A lysine projects from a helix near the N-terminus of bacterial ferritin from Synechocystis sp., with an arginine one turn farther along. Around this basic patch lie a second helix bearing several glutamates and a polar loop, which complete the site addressed by a nanobody. All the structures and binding effects described here are computed, and none comes from a laboratory measurement.

Target sequence: MKGKPAVLAQLHKLLRGELAARDQYFIHSRMYQDWGLEKLYSRIDHEMQDETAHASLLIERILFLEETPDLSQQDPIRVGKTVPEMLQYDLDYEYEVIANLKEAMAVCEQEQDYQSRDLLLKILADTEEDHAYWLEKQLGLIEKIGLQNYLQSQMS

Starting nanobody: EVQLVESGGGVVQPGGSLRLSCAASGFSISIKTMYWYRQAAGIERELIAAIDDRGGTYYVDSVKGRFTISRDNSENTMYLQMNSLRAEDTGLYYCATVLFDRRGIARLYWGQGTLVTVSS

Folding the sequences together gives this model.
Amino acid sequence: MKGKPAVLAQLHKLLRGELAARDQYFIHSRMYQDWGLEKLYSRIDHEMQDETAHASLLIERILFLEETPDLSQQDPIRVGKTVPEMLQYDLDYEYEVIANLKEAMAVCEQEQDYQSRDLLLKILADTEEDHAYWLEKQLGLIEKIGLQNYLQSQMS
Amino acid sequence: EVQLVESGGGVVQPGGSLRLSCAASGFSISIKTMYWYRQAAGIERELIAAIDDRGGTYYVDSVKGRFTISRDNSENTMYLQMNSLRAEDTGLYYCATVLFDRRGIARLYWGQGTLVTVSS
């Protein structure tokens, strides 16, 4: 099925974003593992796997719409140096993805591509209610119990 | 007031070049994806190029390699460099972006368009 160019432009943009998020989570998860923060490692590794699944859905849709995904352009990532900074960078990026998903959904609606819109709504729900919300709670816990207690809570 | 103003259209011979500009006011393009659409006579507007806030680009096959979209955030202006123009590139060229209104509803905003005529 020949896709609408405006929708395909959005899907390519979102794919770059999901893969950048995957790589950022990949690096942060391995840093947590190296530091002995096993609970953070496990959760952020799960986030990395979720971003990979989102990217797979976007790739499948692009292919269905008869384009080849183009990864010659990549979004920058931000690797933090401390746990609070790493969590904040991850949260900031989730907010950027949320805004991009909402823009893409508006374009899908304008072009009457309801299946792409539905796909993006599912990704949006995961991004807001699972990814961003969890990160907000972690930063909130650091404020409530202090960094040293938080780090202790994230060890094996 | 949101405003998009295209300029730089004109009449050129096949193989020629033009540079289109889209000046934005009422919002900053620095955080937005910006679009160029083209409308030939009797045909619906069609996206031909897009550039996101990080410089990532998209082109339809018919213009890829001949057109270059770019942005200058300090001038709040987007550009379309058109090279190797063909008769089928004749049409009205619009810039566009998606903005959210006060109710949070996303809408596609358009300029007035600039006419490009490629005459043999």

Numbering is sequential along each chain and follows no antibody scheme. Mutations are always in the binder, and each mutant is compared with the reference, the best design up to that point.

## D52E, R54Y and L108M

In CDR2, binder D52 lies against target K13 and pairs with R16, while binder R54 touches target D75 and Y93 and pairs with E96. In CDR3, L108 grazes target Q110. With all three mutated, predicted affinity falls sharply.

E52 keeps the R16 salt bridge, Y54 rests on target D75 and P76, and M108 meets Q110. The E96 bridge and hydrogen bonds to target K13, Q73 and E103 disappear, suggesting a shifted fit that cannot be assigned to one mutation.

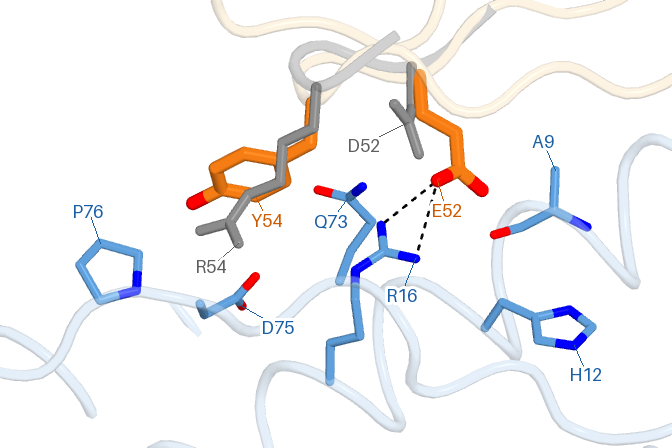
R54Y and D52E near target R16, D75 and P76, with the old binder overlaid on the new pose, old side chains gray, new ones orange and target residues blue. Only one of the repeated predictions is pictured each time, with dashes for its possible hydrogen bonds; the discussion ignores those that don't recur across predictions.

## Y58V

Binder Y58, in CDR2, spreads across target P5, L8, A9, H12 and E67, and hydrogen-bonds to E67. Valine here is computed to be highly unfavorable. It reaches only P5 and A9, and hydrogen bonds to target K13 and E103 are lost elsewhere. The tyrosine probably helps position the whole binder.

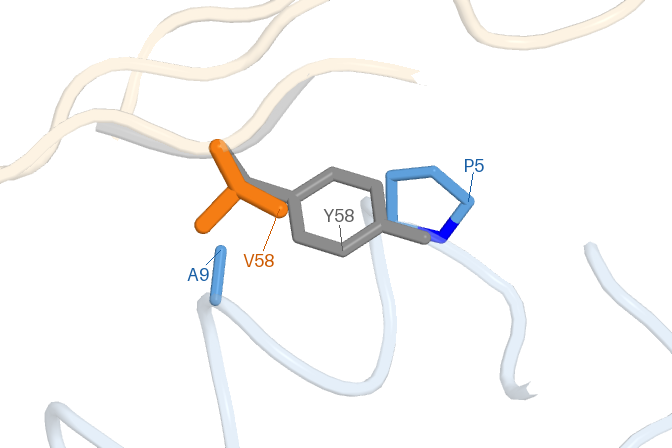
Y58V beside target P5 and A9, with the old binder overlaid on the new pose.

## F100M

The ring of binder F100, in CDR3, leans on target K102. Methionine leaves predicted affinity about the same. It finds no lasting contact with the target, which suggests that the ring contributes little. The starting design remains the reference.

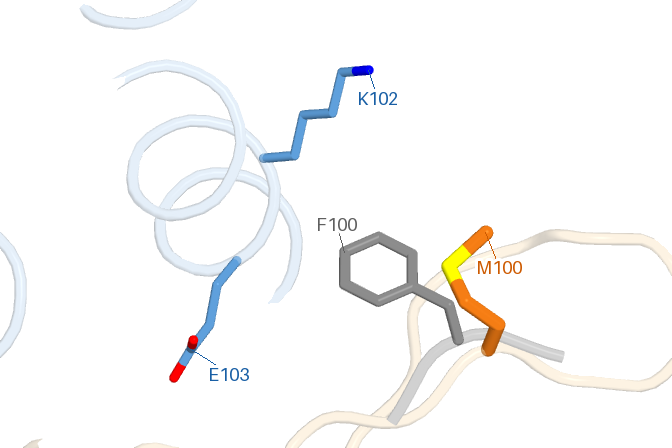
F100M near target K102 and E103.

## F100Y

This mutation adds a hydroxyl to the same ring against target K102. The change is computed to be neutral. Y100 only brushes target A99 and K102, and contacts gained and lost elsewhere may offset each other.

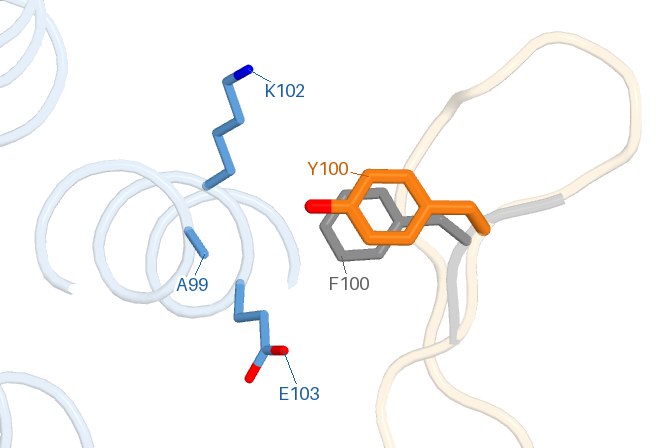
F100Y near target A99, K102 and E103.

## G55D

Binder G55, in CDR2, makes only glancing contact with target Q73. Aspartate is predicted to weaken binding. It engages Q73 no more closely, and binder T57 loses a hydrogen bond to that residue. The loop may need the backbone freedom of glycine, though the contacts do not establish this.

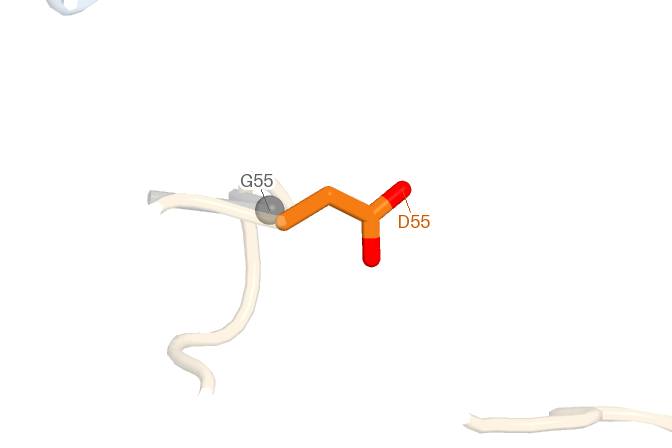
G55D, with no target residue close enough to be drawn.

## D52S, G55V and Y58V

These mutations replace the aspartate paired with target R16, the glycine near target Q73 and the tyrosine spanning target P5 to H12. The mutant underperforms in silico by a wide margin. It cannot be placed reliably on the target, so no new contacts can be described. Losing a charge and a ring while restricting the loop is a plausible cause.

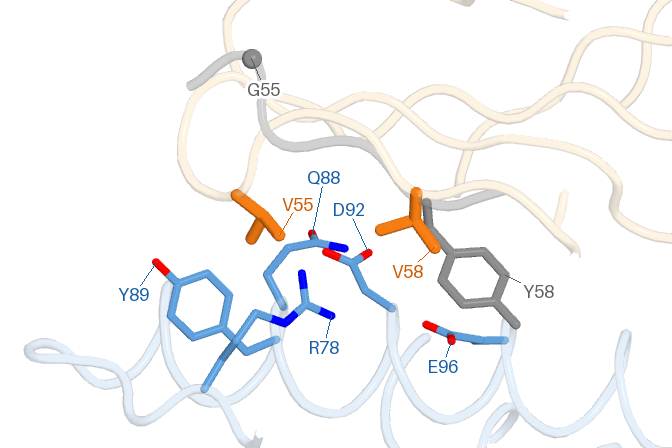
Y58V and G55V with target R78, Q88, Y89, D92 and E96, the old binder overlaid on the new pose.

## Y58S

Serine keeps a hydroxyl but removes the ring that covers target P5, L8, A9 and H12 and reaches E67. This is expected to reduce affinity greatly. S58 hydrogen-bonds to the backbone of P5, but the broad packing and the E67 bond are gone. A hydroxyl on a short side chain appears to be no substitute.

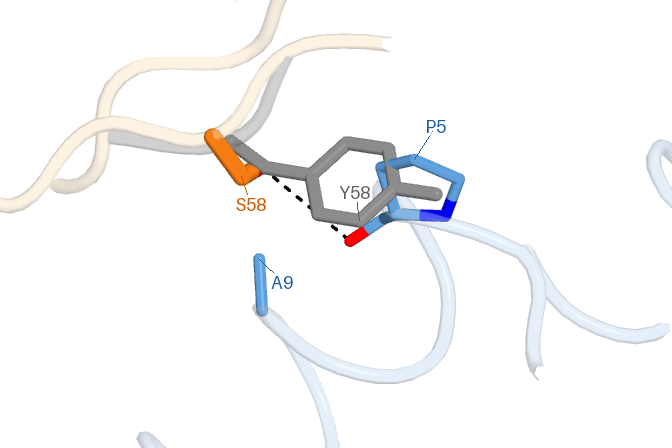
Y58S beside target P5 and A9, with the old binder overlaid on the new pose.

## D52E, R54W and Y58M

Binder D52 and R54 form salt bridges to target R16 and E96 respectively, and binder Y58 lies along the N-terminal helix. Mutating them together is predicted to weaken binding severely.

E52 retains its bridge, W54 packs against target R16 and Q73, and M58 touches only target P5. The shrunken contact at position 58 resembles that of valine and serine, although the other mutations may share the cost. The reference is still the starting design.

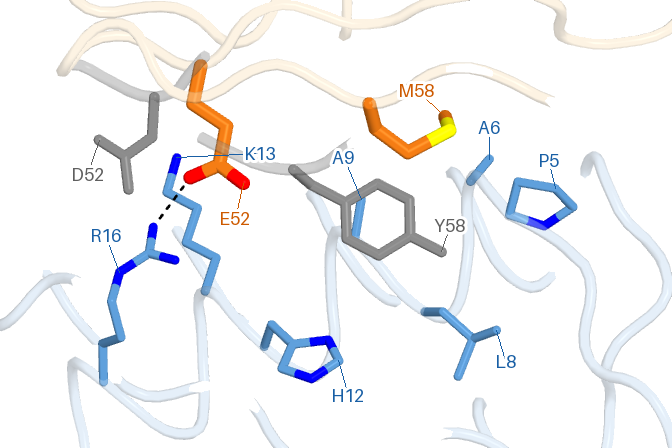
Y58M and D52E along target P5, A9, H12, K13 and R16.

## I31T, T33I and G56F

In CDR1, I31 has no persistent target contact and T33 hydrogen-bonds to target K13. In CDR2, G56 skims target R16 and Q73. The triple mutant outperforms the reference in silico and replaces it.

T31 still has no regular partner, while I33 packs against target K13 and E103. F56 lies across R16, Q73 and Q74 of the target, and binder D52 gains a salt bridge to K13. An aromatic ring can cover the flat ends and aliphatic stems of arginine and glutamine, a plausible source of the gain, but this mutant does not separate the three effects.

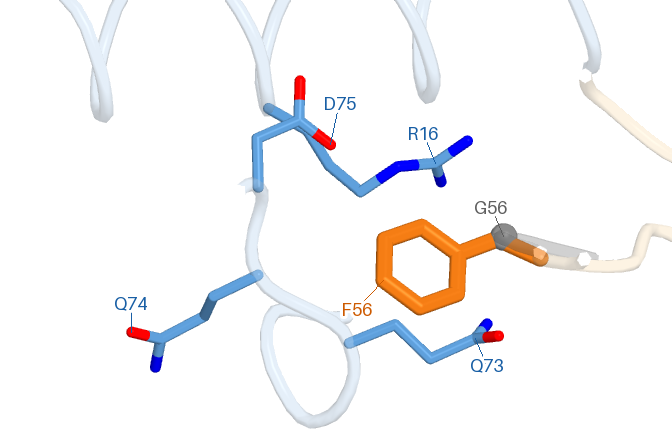
G56F among target R16, Q73, Q74 and D75.

## V98H

Binder V98, in CDR3, sits against target E103. With histidine, predicted affinity is essentially unchanged, and valine stays. H98 adds packing with target V107 and a hydrogen bond to Q110, but binder Y35 loses its bond to E103, perhaps cancelling the benefit.

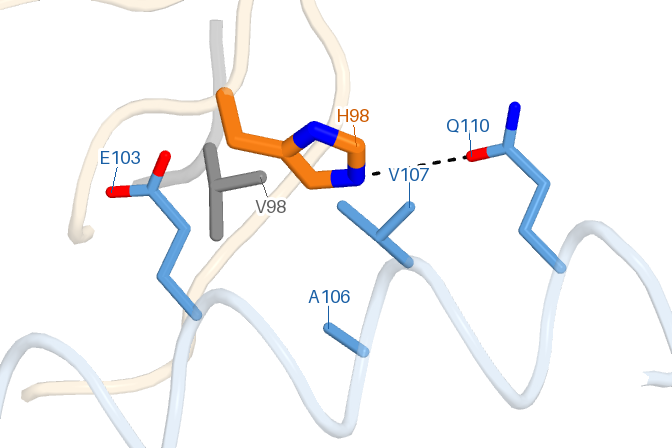
V98H facing target E103, A106, V107 and Q110.

## R54Y

In the current reference, binder R54 contacts target D75 and P76 and forms a salt bridge with E96. Tyrosine is expected to enhance affinity slightly and is carried forward.

Y54 packs against D75 and gives up the bridge, so the contacts do not explain the small gain. The result hints that R54Y was not the main liability when combined with D52E and L108M, although the background differs.

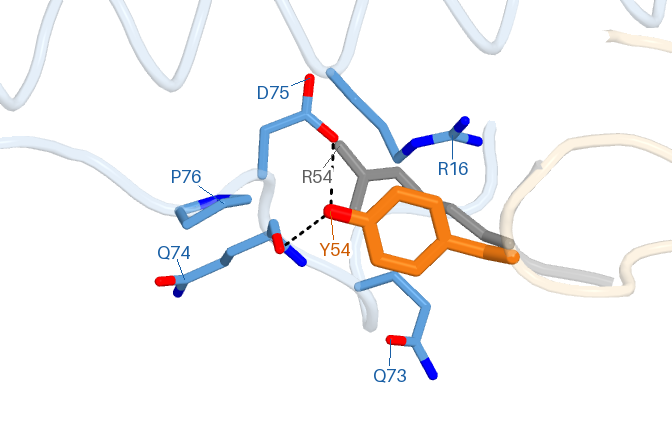
R54Y near target Q74, D75 and P76, with the old binder overlaid on the new pose.

## I33T

Binder I33 now rests on target K13, and this mutation restores the starting threonine. Predicted affinity rises, and the mutant becomes the reference.

T33 makes only marginal contact with target K13 and E103. A small polar group may simply be easier to accommodate beside two charged residues. The earlier gain therefore probably came from G56F or I31T, of which only the phenylalanine steadily touches the target.

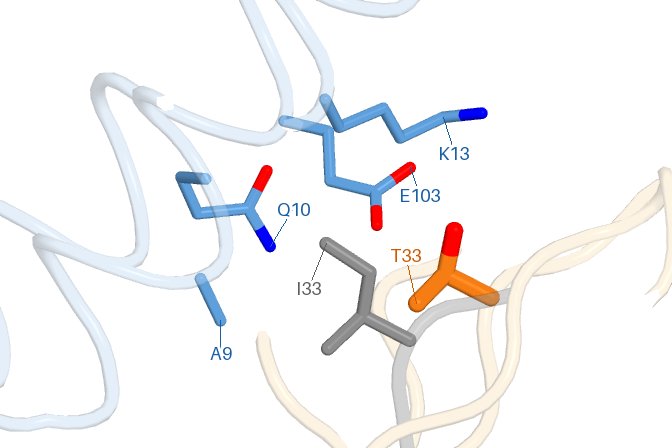
I33T near target A9, Q10, K13 and E103.

## F100M in the current background

Binder F100 now touches target A99 as well as K102. Methionine neither outperforms nor underperforms it in silico and is not retained. M100 keeps only the K102 contact, and new hydrogen bonds elsewhere, to target Q73, E103 and E111, bring no evident net benefit.

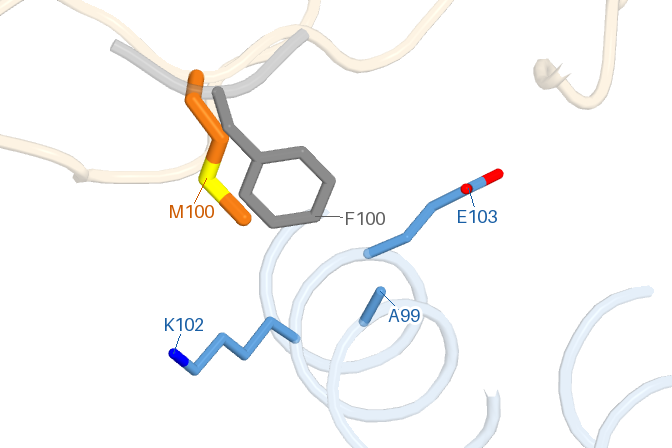
F100M beside target A99, K102 and E103.

## Y54R

In this reference, binder Y54 packs against target D75 and P76 and hydrogen-bonds to E96. Returning to arginine is computed to be roughly neutral, so tyrosine stays.

R54 preserves the packing and forms a salt bridge with E96, but brings its positive charge close to target K13. Attraction and repulsion may balance, and any preference for tyrosine looks marginal.

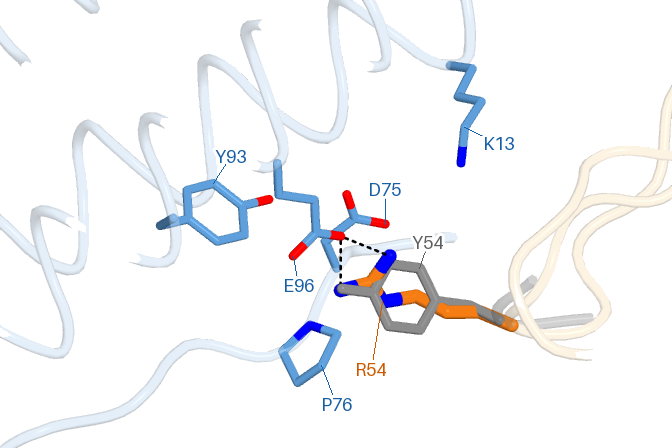
Y54R among target K13, D75, P76, Y93 and E96.

## K32Q, F100L and L108F

Binder K32, in CDR1, has no stable partner in the reference. F100 touches target A99 and K102, and L108 lies on target A106, V107 and Q110. Together the mutations are predicted to leave binding much as it is, and none is kept.

Q32 grazes target E103, L100 contacts A99, K102 and E103, and F108 covers V107 and Q110. Binder Y35 loses its bond to E103. This helix seems to accept different hydrophobic shapes, though opposing effects could be hidden.

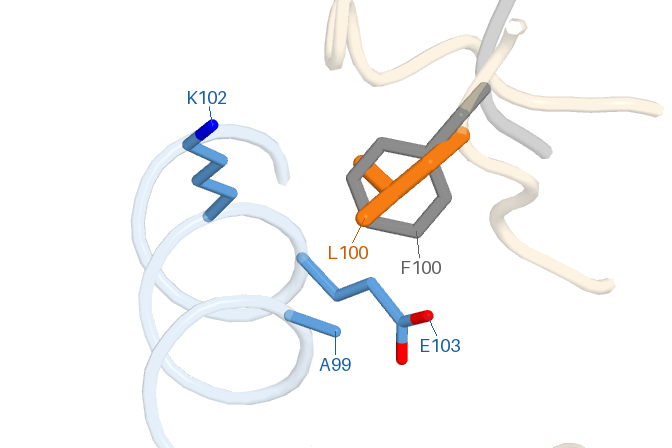
F100L against target A99, K102 and E103.

## L108S

Binder L108 supplies a hydrophobic contact with target A106, V107 and Q110. Shortening it to serine has little effect on predicted affinity, and the reference stands. S108 trades the packing for a hydrogen bond to Q110, suggesting that either kind of contact serves here.

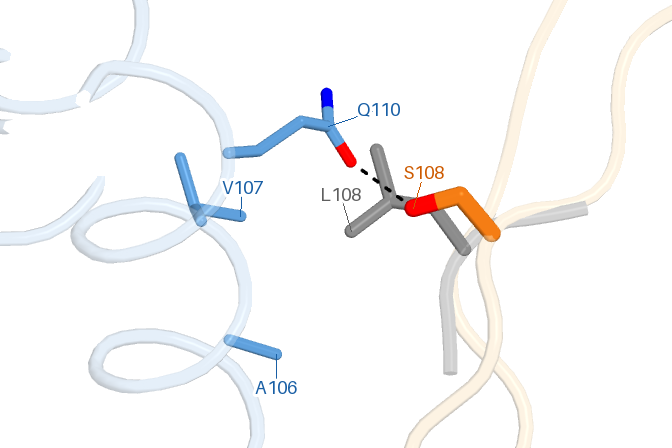
L108S beside target A106, V107 and Q110.

## F100L

Leucine alone now replaces the binder ring that lies on target A99 and K102. No appreciable change in affinity is expected, and phenylalanine remains. L100 holds no consistent contact, again implying that the interface depends little on this side chain.

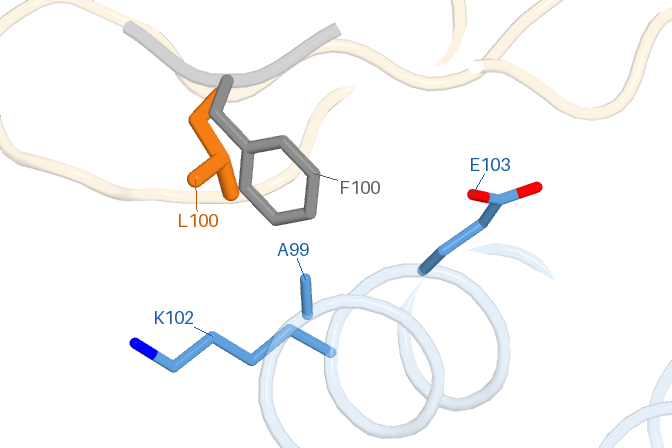
F100L near target A99, K102 and E103.

## What the target asks of a binder

The best design is the reference established by I33T. It differs from the start by I31T, R54Y and G56F, its predicted affinity is far higher, and its interface is modelled with confidence.

Final nanobody: EVQLVESGGGVVQPGGSLRLSCAASGFSISTKTMYWYRQAAGIERELIAAIDDYGFTYYVDSVKGRFTISRDNSENTMYLQMNSLRAEDTGLYYCATVLFDRRGIARLYWGQGTLVTVSS

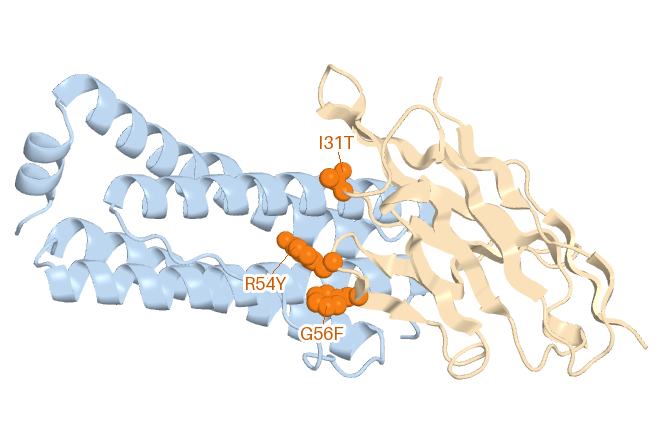
The final complex, with the target pale blue, the binder pale orange and the side chains that differ from the start as orange spheres.

The predictions favor an interface carried by CDR2. The clearest requirement is tyrosine at binder position 58, with its ring on target P5, L8, A9 and H12 and a hydrogen bond to E67. Phenylalanine at 56, covering target R16, Q73 and Q74, is the likeliest main source of improvement, although it is never separated from I31T.

In the final model, the target's basic patch is met by acidic residues: binder D52 pairs with target K13 and R16, and binder D53 with K13. Aspartate is the prudent choice at 52, since every mutant replacing it is computed to be highly unfavorable, though each carries other mutations. Nearby, threonine is favored over isoleucine at binder position 33, and binder Y35, never mutated, hydrogen-bonds to target Q10 and E103.

Binder position 54 accepts tyrosine or arginine, and CDR3 positions 98, 100 and 108 tolerate the substitutions tried without predicted gain. The predictions argue against removing the ring at 58, putting aspartate in place of the glycine at 55, and setting a larger hydrophobic side chain at 33 beside the target's lysine.